# Minibinder substitutions against a DUF4468 domain-containing protein

The target is a DUF4468 domain-containing protein from Chitinophagaceae, or possibly one domain of it.

Target sequence: MKHLILLLLPLAIYNEAAAQKKLKMDVIKESGDTIWSTSEQRIYIQAGGPKAVGDYLKTTVLKTKAGYSLGLEIQTGRTNTFTIGRGAAADIELIDGTIVTLQSNSDNASRISRLNYGCYIFAYYRVDAGAFKQLQASPVKMIRIHASIGNMDYQIREKFSEAIQEQLIRISQKE

Starting binder: MDFFDDDDDARNLIAPLQHGDNLFIIHLRADGDVVITRFGNDRPASPSVIRRIISVIRRLRRRR

Predicted complex (target, then binder):
């Protein structure tokens, strides 16, 4: 009994911590408004080479009185800067076959990373009521980002496929 | 590694700032860069909004 308890306790603590990675919820009140945001989730990663920065995609979700927004941080090893303009599309292909198209509500420009030679960009996309229902109902298969340099496609591995769905579910429960 | 990737040293600090109909999303990256994303129009920010943005940046730097 003691040996089993000692063996299971570290494993149980490890599994629970990994499975319960916290969804950070920040509250910002300006003139009585509450704004919620989720912690960032890295849902795509492609390792770089010996002298190349890898690519990644991180997501966050905002909830305001005006609705939901999907925030993306995109890092790429390319050295040329680029933009994602207001109104630019993000196409999200769901595993259930639905394609959800979002529009950026910001003008965004990439920057050269201070720690490496790659570029990064932040972009935010409006999530209306219809898109919210669709994104909450199915895991993600692929994300296509329309940028000044063309489309950037991200195939989402199964283990990351529920990240946006979970972010939307958790943040929708906040008031 | 499951659903969330949370290397605290590599994570951005994120703070929204609502002022009227304008929403600013302020990011402090691990490399020290500050990126401000503005929803809505492109009007120049007023001095009071600029002071609030600077205050938010200082608060984020204290958390780092």
């Amino acid at each position: 009994m003691k040996h089993l308890i000692l063996l299971l306790l570290p494993l149980a603590i490890y599994n629970e911590a990994a499975a319960q990675k916290k969804l950070k919820m920040d509250v910002i009140k300006e003139s009585g408004d509450t704004i919620w945001s989720t912690s960032e989730q890295r849902i795509y990663i492609q390792a770089g080479g010996p002298k190349a920065v890898g690519d990644y995609l991180k997501t966050t979700v905002l909830k305001t009185k005006a609705g939901y927004s999907l925030g993306l941080e995109i890092q790429t090893g390319r050295t040329n800067t680029f933009t994602i303009g207001r109104g630019a599309a993000a196409d999200i292909e769901l595993i259930d076959g639905t394609i959800v198209t979002l529009q950026s509500n910001s003008d965004n420009a990439s920057r050269i990373s201070r720690l490496n030679y790659g570029c990064y960009i932040f972009a935010y996309y409006r999530v209306d009521a219809g898109a919210f229902k669709q994104l909450q109902a199915s895991p993600v298969k692929m994300i296509r980002i329309h940028a000044s340099i063309g489309n950037m496609d991200y195939q989402i591995r199964e283990k990351f496929s529920e990240a946006i769905q979970e972010q939307l579910i958790r943040i929708s429960q906040k008031e | 590694m499951d659903f969330f990737d949370d290397d605290d040293d590599a994570r951005n600090l994120i703070a929204p700032l609502q002022h009227g109909d304008n929403l600013f999303i302020i990011h402090l990256r691990a490399d020290g860069d500050v990126v401000i994303t503005r929803f809505g129009n492109d009007r120049p920010a007023s001095p009071s909004v600029i002071r609030r943005i600077i205050s938010v940046i200082r608060r984020l730097r204290r958390r780092r």

All structures and binding outcomes here are computed predictions, and none has been measured.

Trial 1. F39L+N41T is predicted to strengthen binding and becomes the baseline. In the binder's third strand, F39 lies against target L62, S69, S106 and Y124; the smaller leucine keeps Y124 and meets N105 as the pose shifts. Loop residue T41 grazes target R86, where asparagine had no steady contact. An aromatic ring seems unnecessary at 39, but neither substitution can be credited alone.

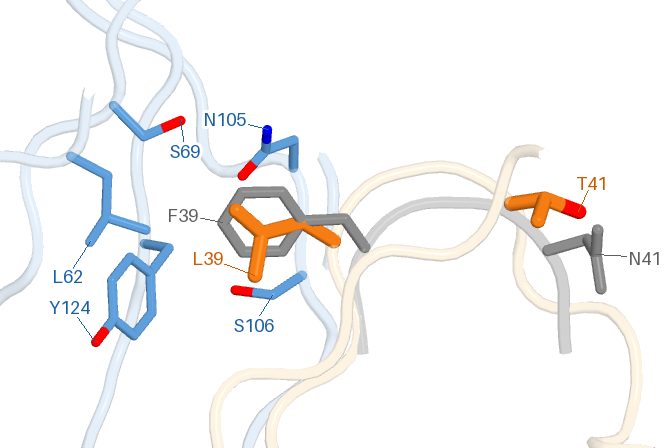
F39L+N41T near target L62, S69, N105, S106 and Y124, with old side chains gray, new ones orange and target residues blue. These views use one predicted model apiece and draw its polar contacts as dashes; only those that persist from model to model count as bonds in the text.

Trial 2. F3W+D6I+R38K ranks about level with the baseline and is not kept. Binder loop positions 3 and 6 end up without steady contacts, while K38 in the third strand skims target R86, N105 and S106 just as arginine did. The pose shifts and binder D42 gains a salt bridge to target R86, with no net benefit.

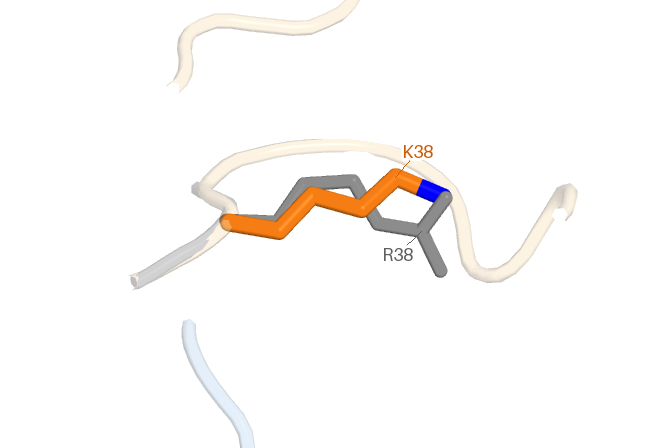
R38K, with no target residue close enough to be drawn.

Trial 3. R11K+N12A+R29Y ranks far worse and is dropped. Binder loop position 11 has no steady contact either way, but alanine at 12 forfeits hydrogen bonds to target E40 and E73. In the second strand, Y29 still rests on target Y120 and F122 but cannot replace arginine's salt bridge to E73. Losing these polar partners for the glutamates is a likely cause, though the shifted pose also breaks binder V34's backbone hydrogen bond to target R111.

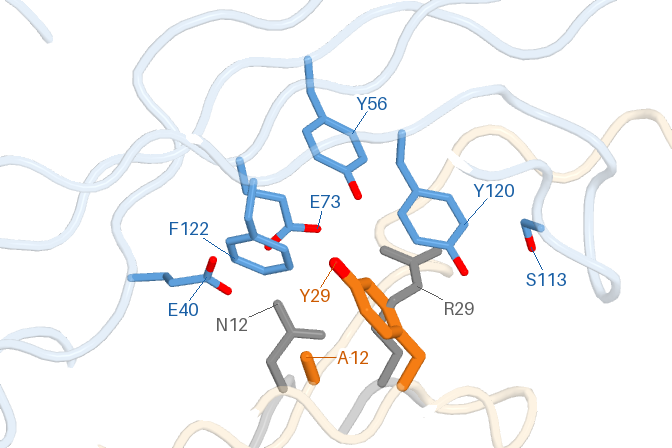
R29Y and N12A with target E40, E73, Y120 and F122.

Trial 4. N12K underperforms in silico, so asparagine stays. Lysine in this binder loop turns the hydrogen bonds with target E40 and E73 into salt bridges, while binder V34 loses its backbone bond to target R111. Complementary charge is not enough; the shorter, neutral amide probably fits better.

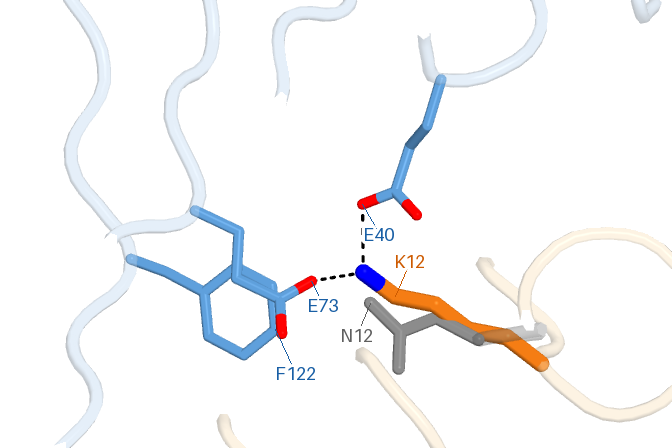
N12K with target E40, E73 and F122.

Trial 5. D8M+D42E+R52Q leaves predicted binding about the same and is set aside. The binder gives up salt bridges from loop residue D8 to target R42 and from helix residue R52 to target E30. Its longer loop residue E42 pairs with target R86 but remains near the like-charged D107. In the shifted pose, gains and losses may cancel, or these pairs may matter little.

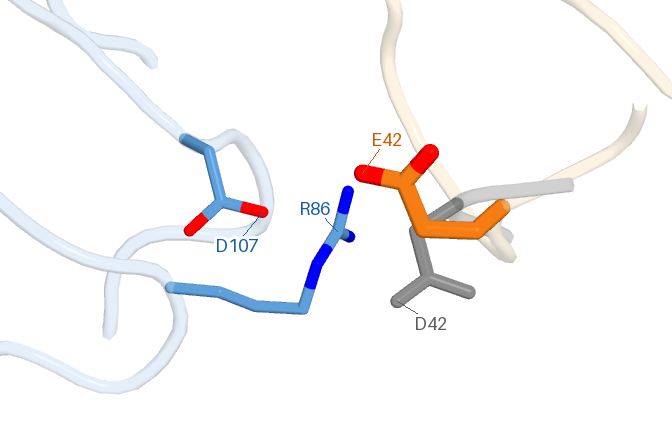
D42E with target R86 and D107.

Trial 6. R38Q outperforms the baseline in silico and replaces it. Both side chains at this third-strand position only brush target R86, N105 and S106, so the contacts do not explain the gain. Removing a positive charge near target R86 may ease repulsion.

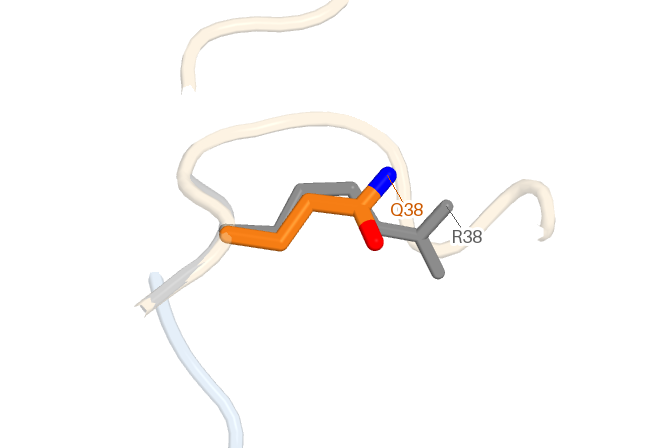
R38Q, with no target residue near enough to be shown.

Trial 7. H27V+V35W+L39F is predicted to weaken binding greatly and is discarded. In the binder's second strand, V27 keeps target F122 but loses histidine's packing and hydrogen bond with Y124. In the third, W35 adds target I121 to valine's contacts with R111, Y120 and F122, and F39 adds N105. The pose moves and binder G40 loses its backbone pairing with target N105. The larger rings may push the strand out of place, although no substitution is tested alone.

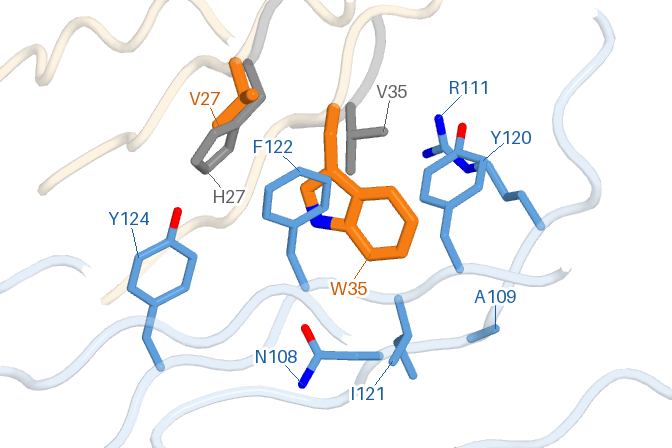
V35W and H27V with target R111, Y120, I121, F122 and Y124.

Trial 8. D6T+L23V+R29I ranks far below the baseline and is not kept. Binder loop position 6 loses a salt bridge to target R42, while V23 in the second strand settles against target T64. On that strand, I29 retains target Y120 and F122 but loses the E73 salt bridge. The pose shifts, and hydrogen bonds from binder D31 and D33 to target S113 and Y120 disappear. As in trial 3, packing without charge at 29 appears insufficient.

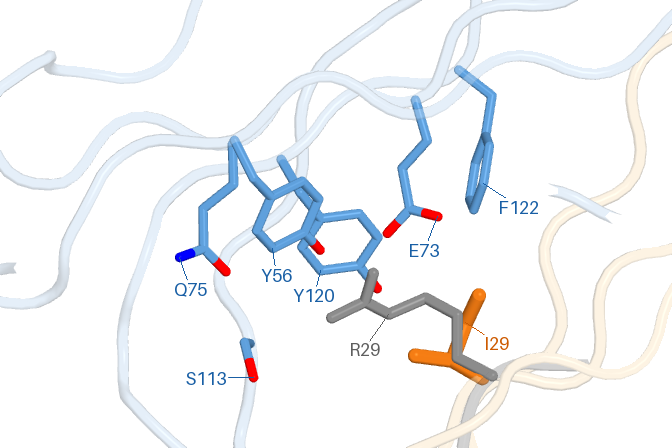
R29I with target E73, S113, Y120 and F122.

Trial 9. I14Y+P16F+H27T ranks better, and all three are carried forward. In the binder's first strand, Y14 hydrogen-bonds to target E40, which isoleucine merely lay against, and reaches T60. F16 extends proline's contact with target I35 to S37 and L62. Second-strand T27 keeps target F122 but gives up Y124, so histidine's hydrogen bond there looks dispensable. As the pose shifts, binder N12 regains a backbone bond to target E40 and binder G40 loses its pairing with target N105. Broader aromatic coverage plausibly helps, but the contributions cannot be separated.

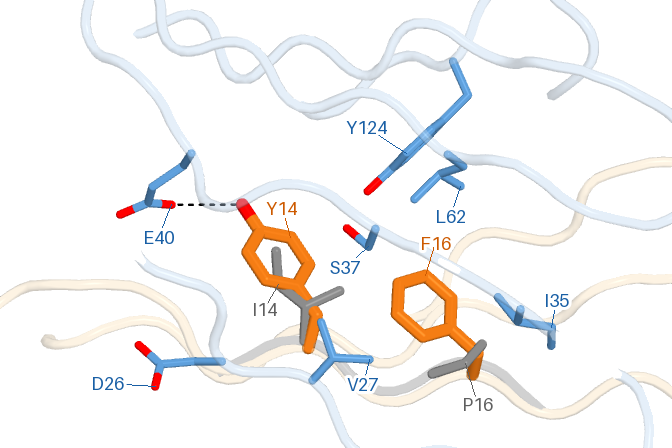
P16F and I14Y with target I35, S37, E40 and L62.

Trial 10. F3T+P47R makes little predicted difference, and the baseline stands. Neither binder position, in the opening loop and the helix respectively, holds a steady target contact before or after.

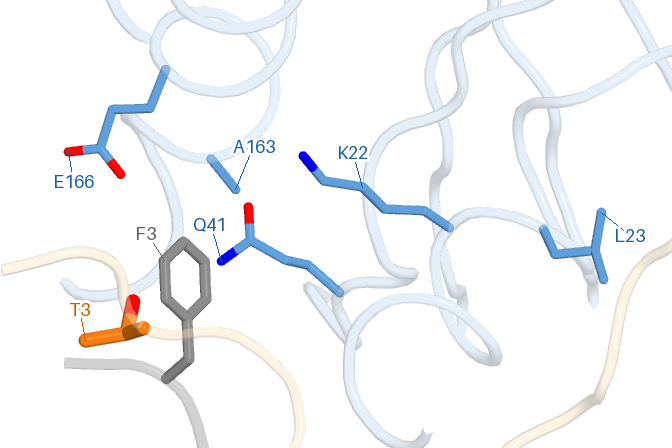
F3T with target K22, L23, Q41, A163 and E166.

Trial 11. R11L+L60R+R63M underperforms in silico and is dropped. In this baseline, binder loop residue R11 lies against target E40 and hydrogen-bonds to its backbone; leucine cannot make that side-chain bond and hardly reaches E40. On the binder helix, R60 gains a salt bridge to target E30, while 63 stays out of contact. The loss at 11 is the likeliest cause.

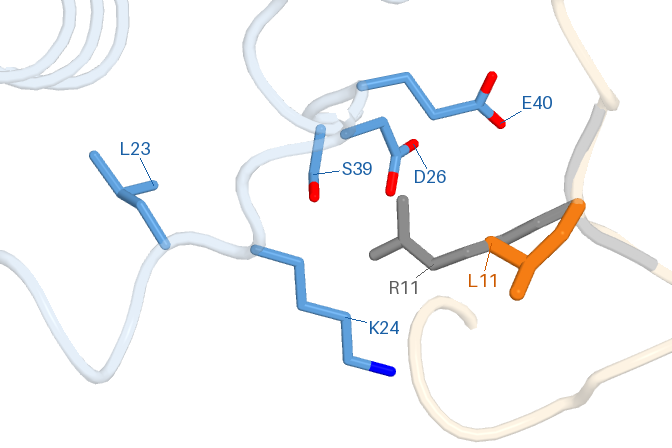
R11L with target D26, S39 and E40.

Trial 12. N12V+L17H+D42Y ranks far worse and is discarded. No reliable pose emerges, so its contacts are unknown. In the baseline, first-strand L17 has no steady partner, loop residue D42 sits near target D107, and loop residue N12 hydrogen-bonds to target E40 and E73. Valine lacks that amide, making it a suspect consistent with trials 3 and 4.

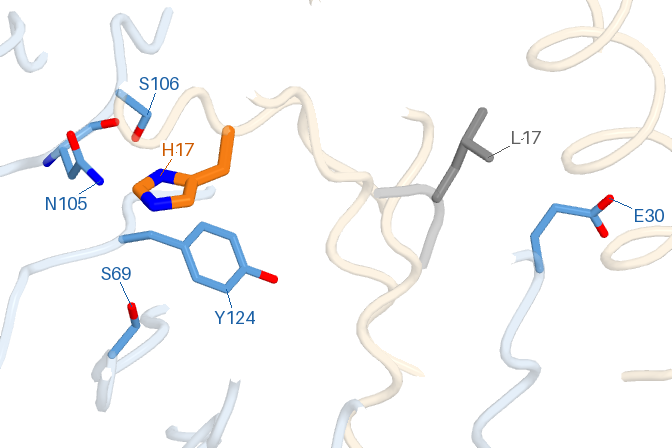
L17H, laid onto the baseline's pose, with target E30, S69, N105, S106 and Y124.

Trial 13. With V56Y, predicted binding is essentially unchanged, so valine stays. Neither residue at this binder helix position engages the target steadily. Binder G40 recovers its backbone pairing with target N105, without evident benefit.

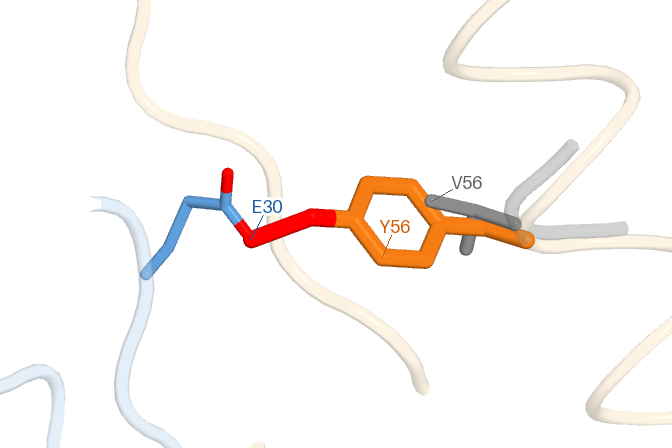
V56Y with target E30.

Trial 14. Q18V performs much like the baseline in silico and is not adopted. Valine in the binder's first strand sits against target D33 and I35, which glutamine only grazed. This modest extra packing seems to add little.

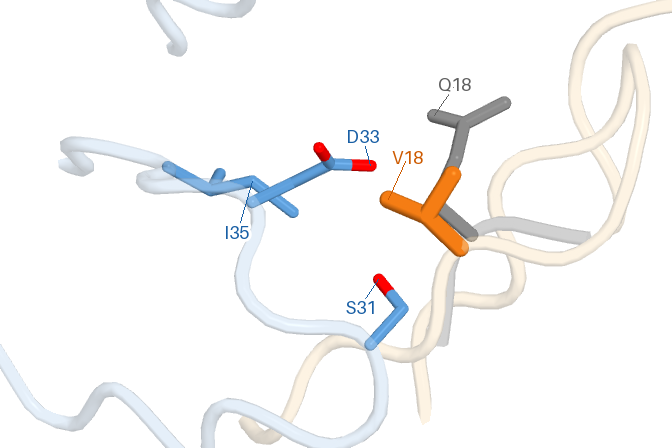
Q18V with target S31, D33 and I35.

Trial 15. F3L+L17V ranks about the same and is set aside. The pose shifts, but binder loop position 3 and first-strand position 17 remain without steady partners, which probably explains the tolerance.

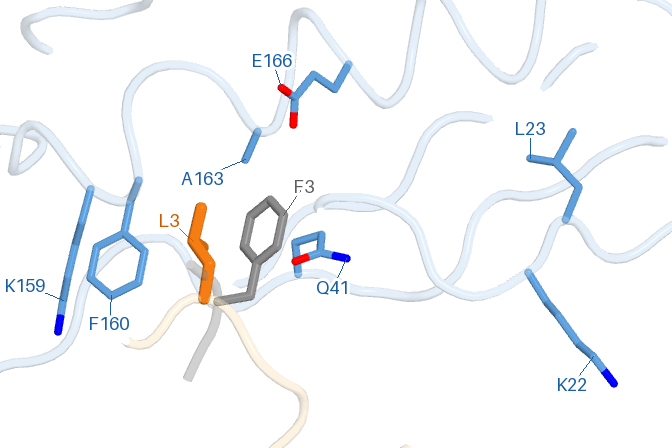
F3L with target K22, L23, Q41, F160 and A163.

Trial 16. D8Q+T37H+V56T is predicted to weaken binding and is dropped. Binder positions 8 (loop) and 56 (helix) stay out of steady contact. Third-strand H37 keeps threonine's contact with target Y124, adds packing on F122, and hydrogen-bonds to N108 and the F122 backbone. However, binder Y14 loses target T60 and binder V35 loses target Y120, suggesting that the larger ring disturbs packing elsewhere.

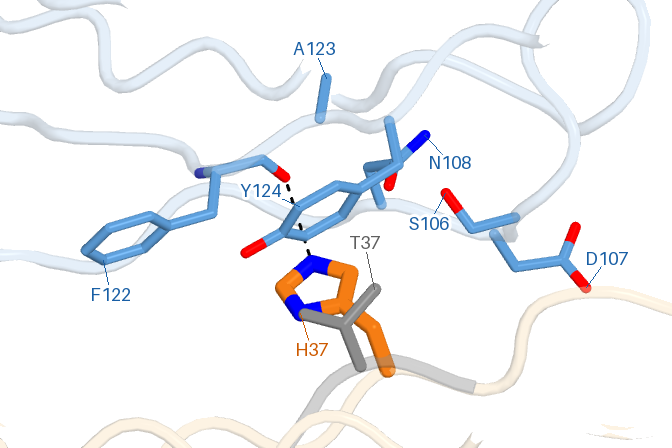
T37H with target N108, F122 and Y124.

The best design is the baseline from trial 9, carrying I14Y+P16F+H27T+R38Q+F39L+N41T. It ranks far better than the start, and its interface is predicted with confidence.

Final binder: MDFFDDDDDARNLYAFLQHGDNLFIITLRADGDVVITQLGTDRPASPSVIRRIISVIRRLRRRR

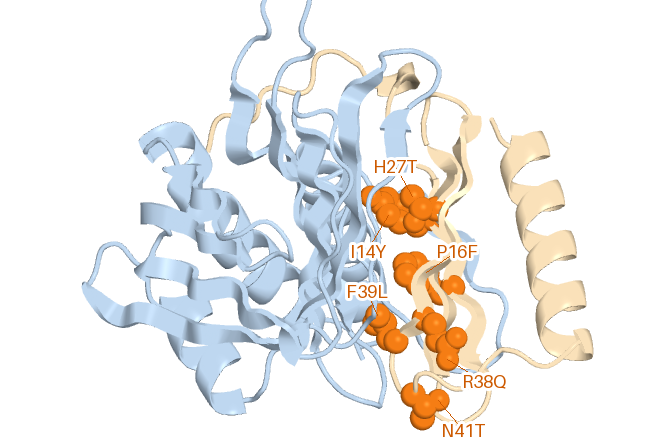
The final complex, with the target pale blue, the binder pale orange and side chains that differ from the start as orange spheres.

Against this target, the predictions favor specific polar partners for its E40 and E73: asparagine at binder position 12 and arginine at 11 and 29. R29 also lies on target Y120 and F122. The preference at 12 is tested alone, against lysine; those at 11 and 29 are inferred from combined substitutions.

The modelled interface covers target Y120, F122 and Y124 with compact or aliphatic binder residues: I25, T27, V35, T37 and L39. Aromatics appear to suit the first strand, with Y14 reaching target E40 and T60, and F16 covering target I35, S37 and L62. Neutral glutamine is favored over arginine at binder 38. Binder D31 and D33 hydrogen-bond to target S113 and Y120, while the binder backbone bonds to target R111 through V34 and to R86 through G40 and T41.

The predictions argue against replacing binder R11, N12 or R29 with hydrophobic residues, against lysine at 12, and more tentatively against bulky rings at 35 and 37. Changes at binder 3, 47 and 56 show no predicted benefit, and an added salt bridge or hydrogen bond does not by itself promise a better rank.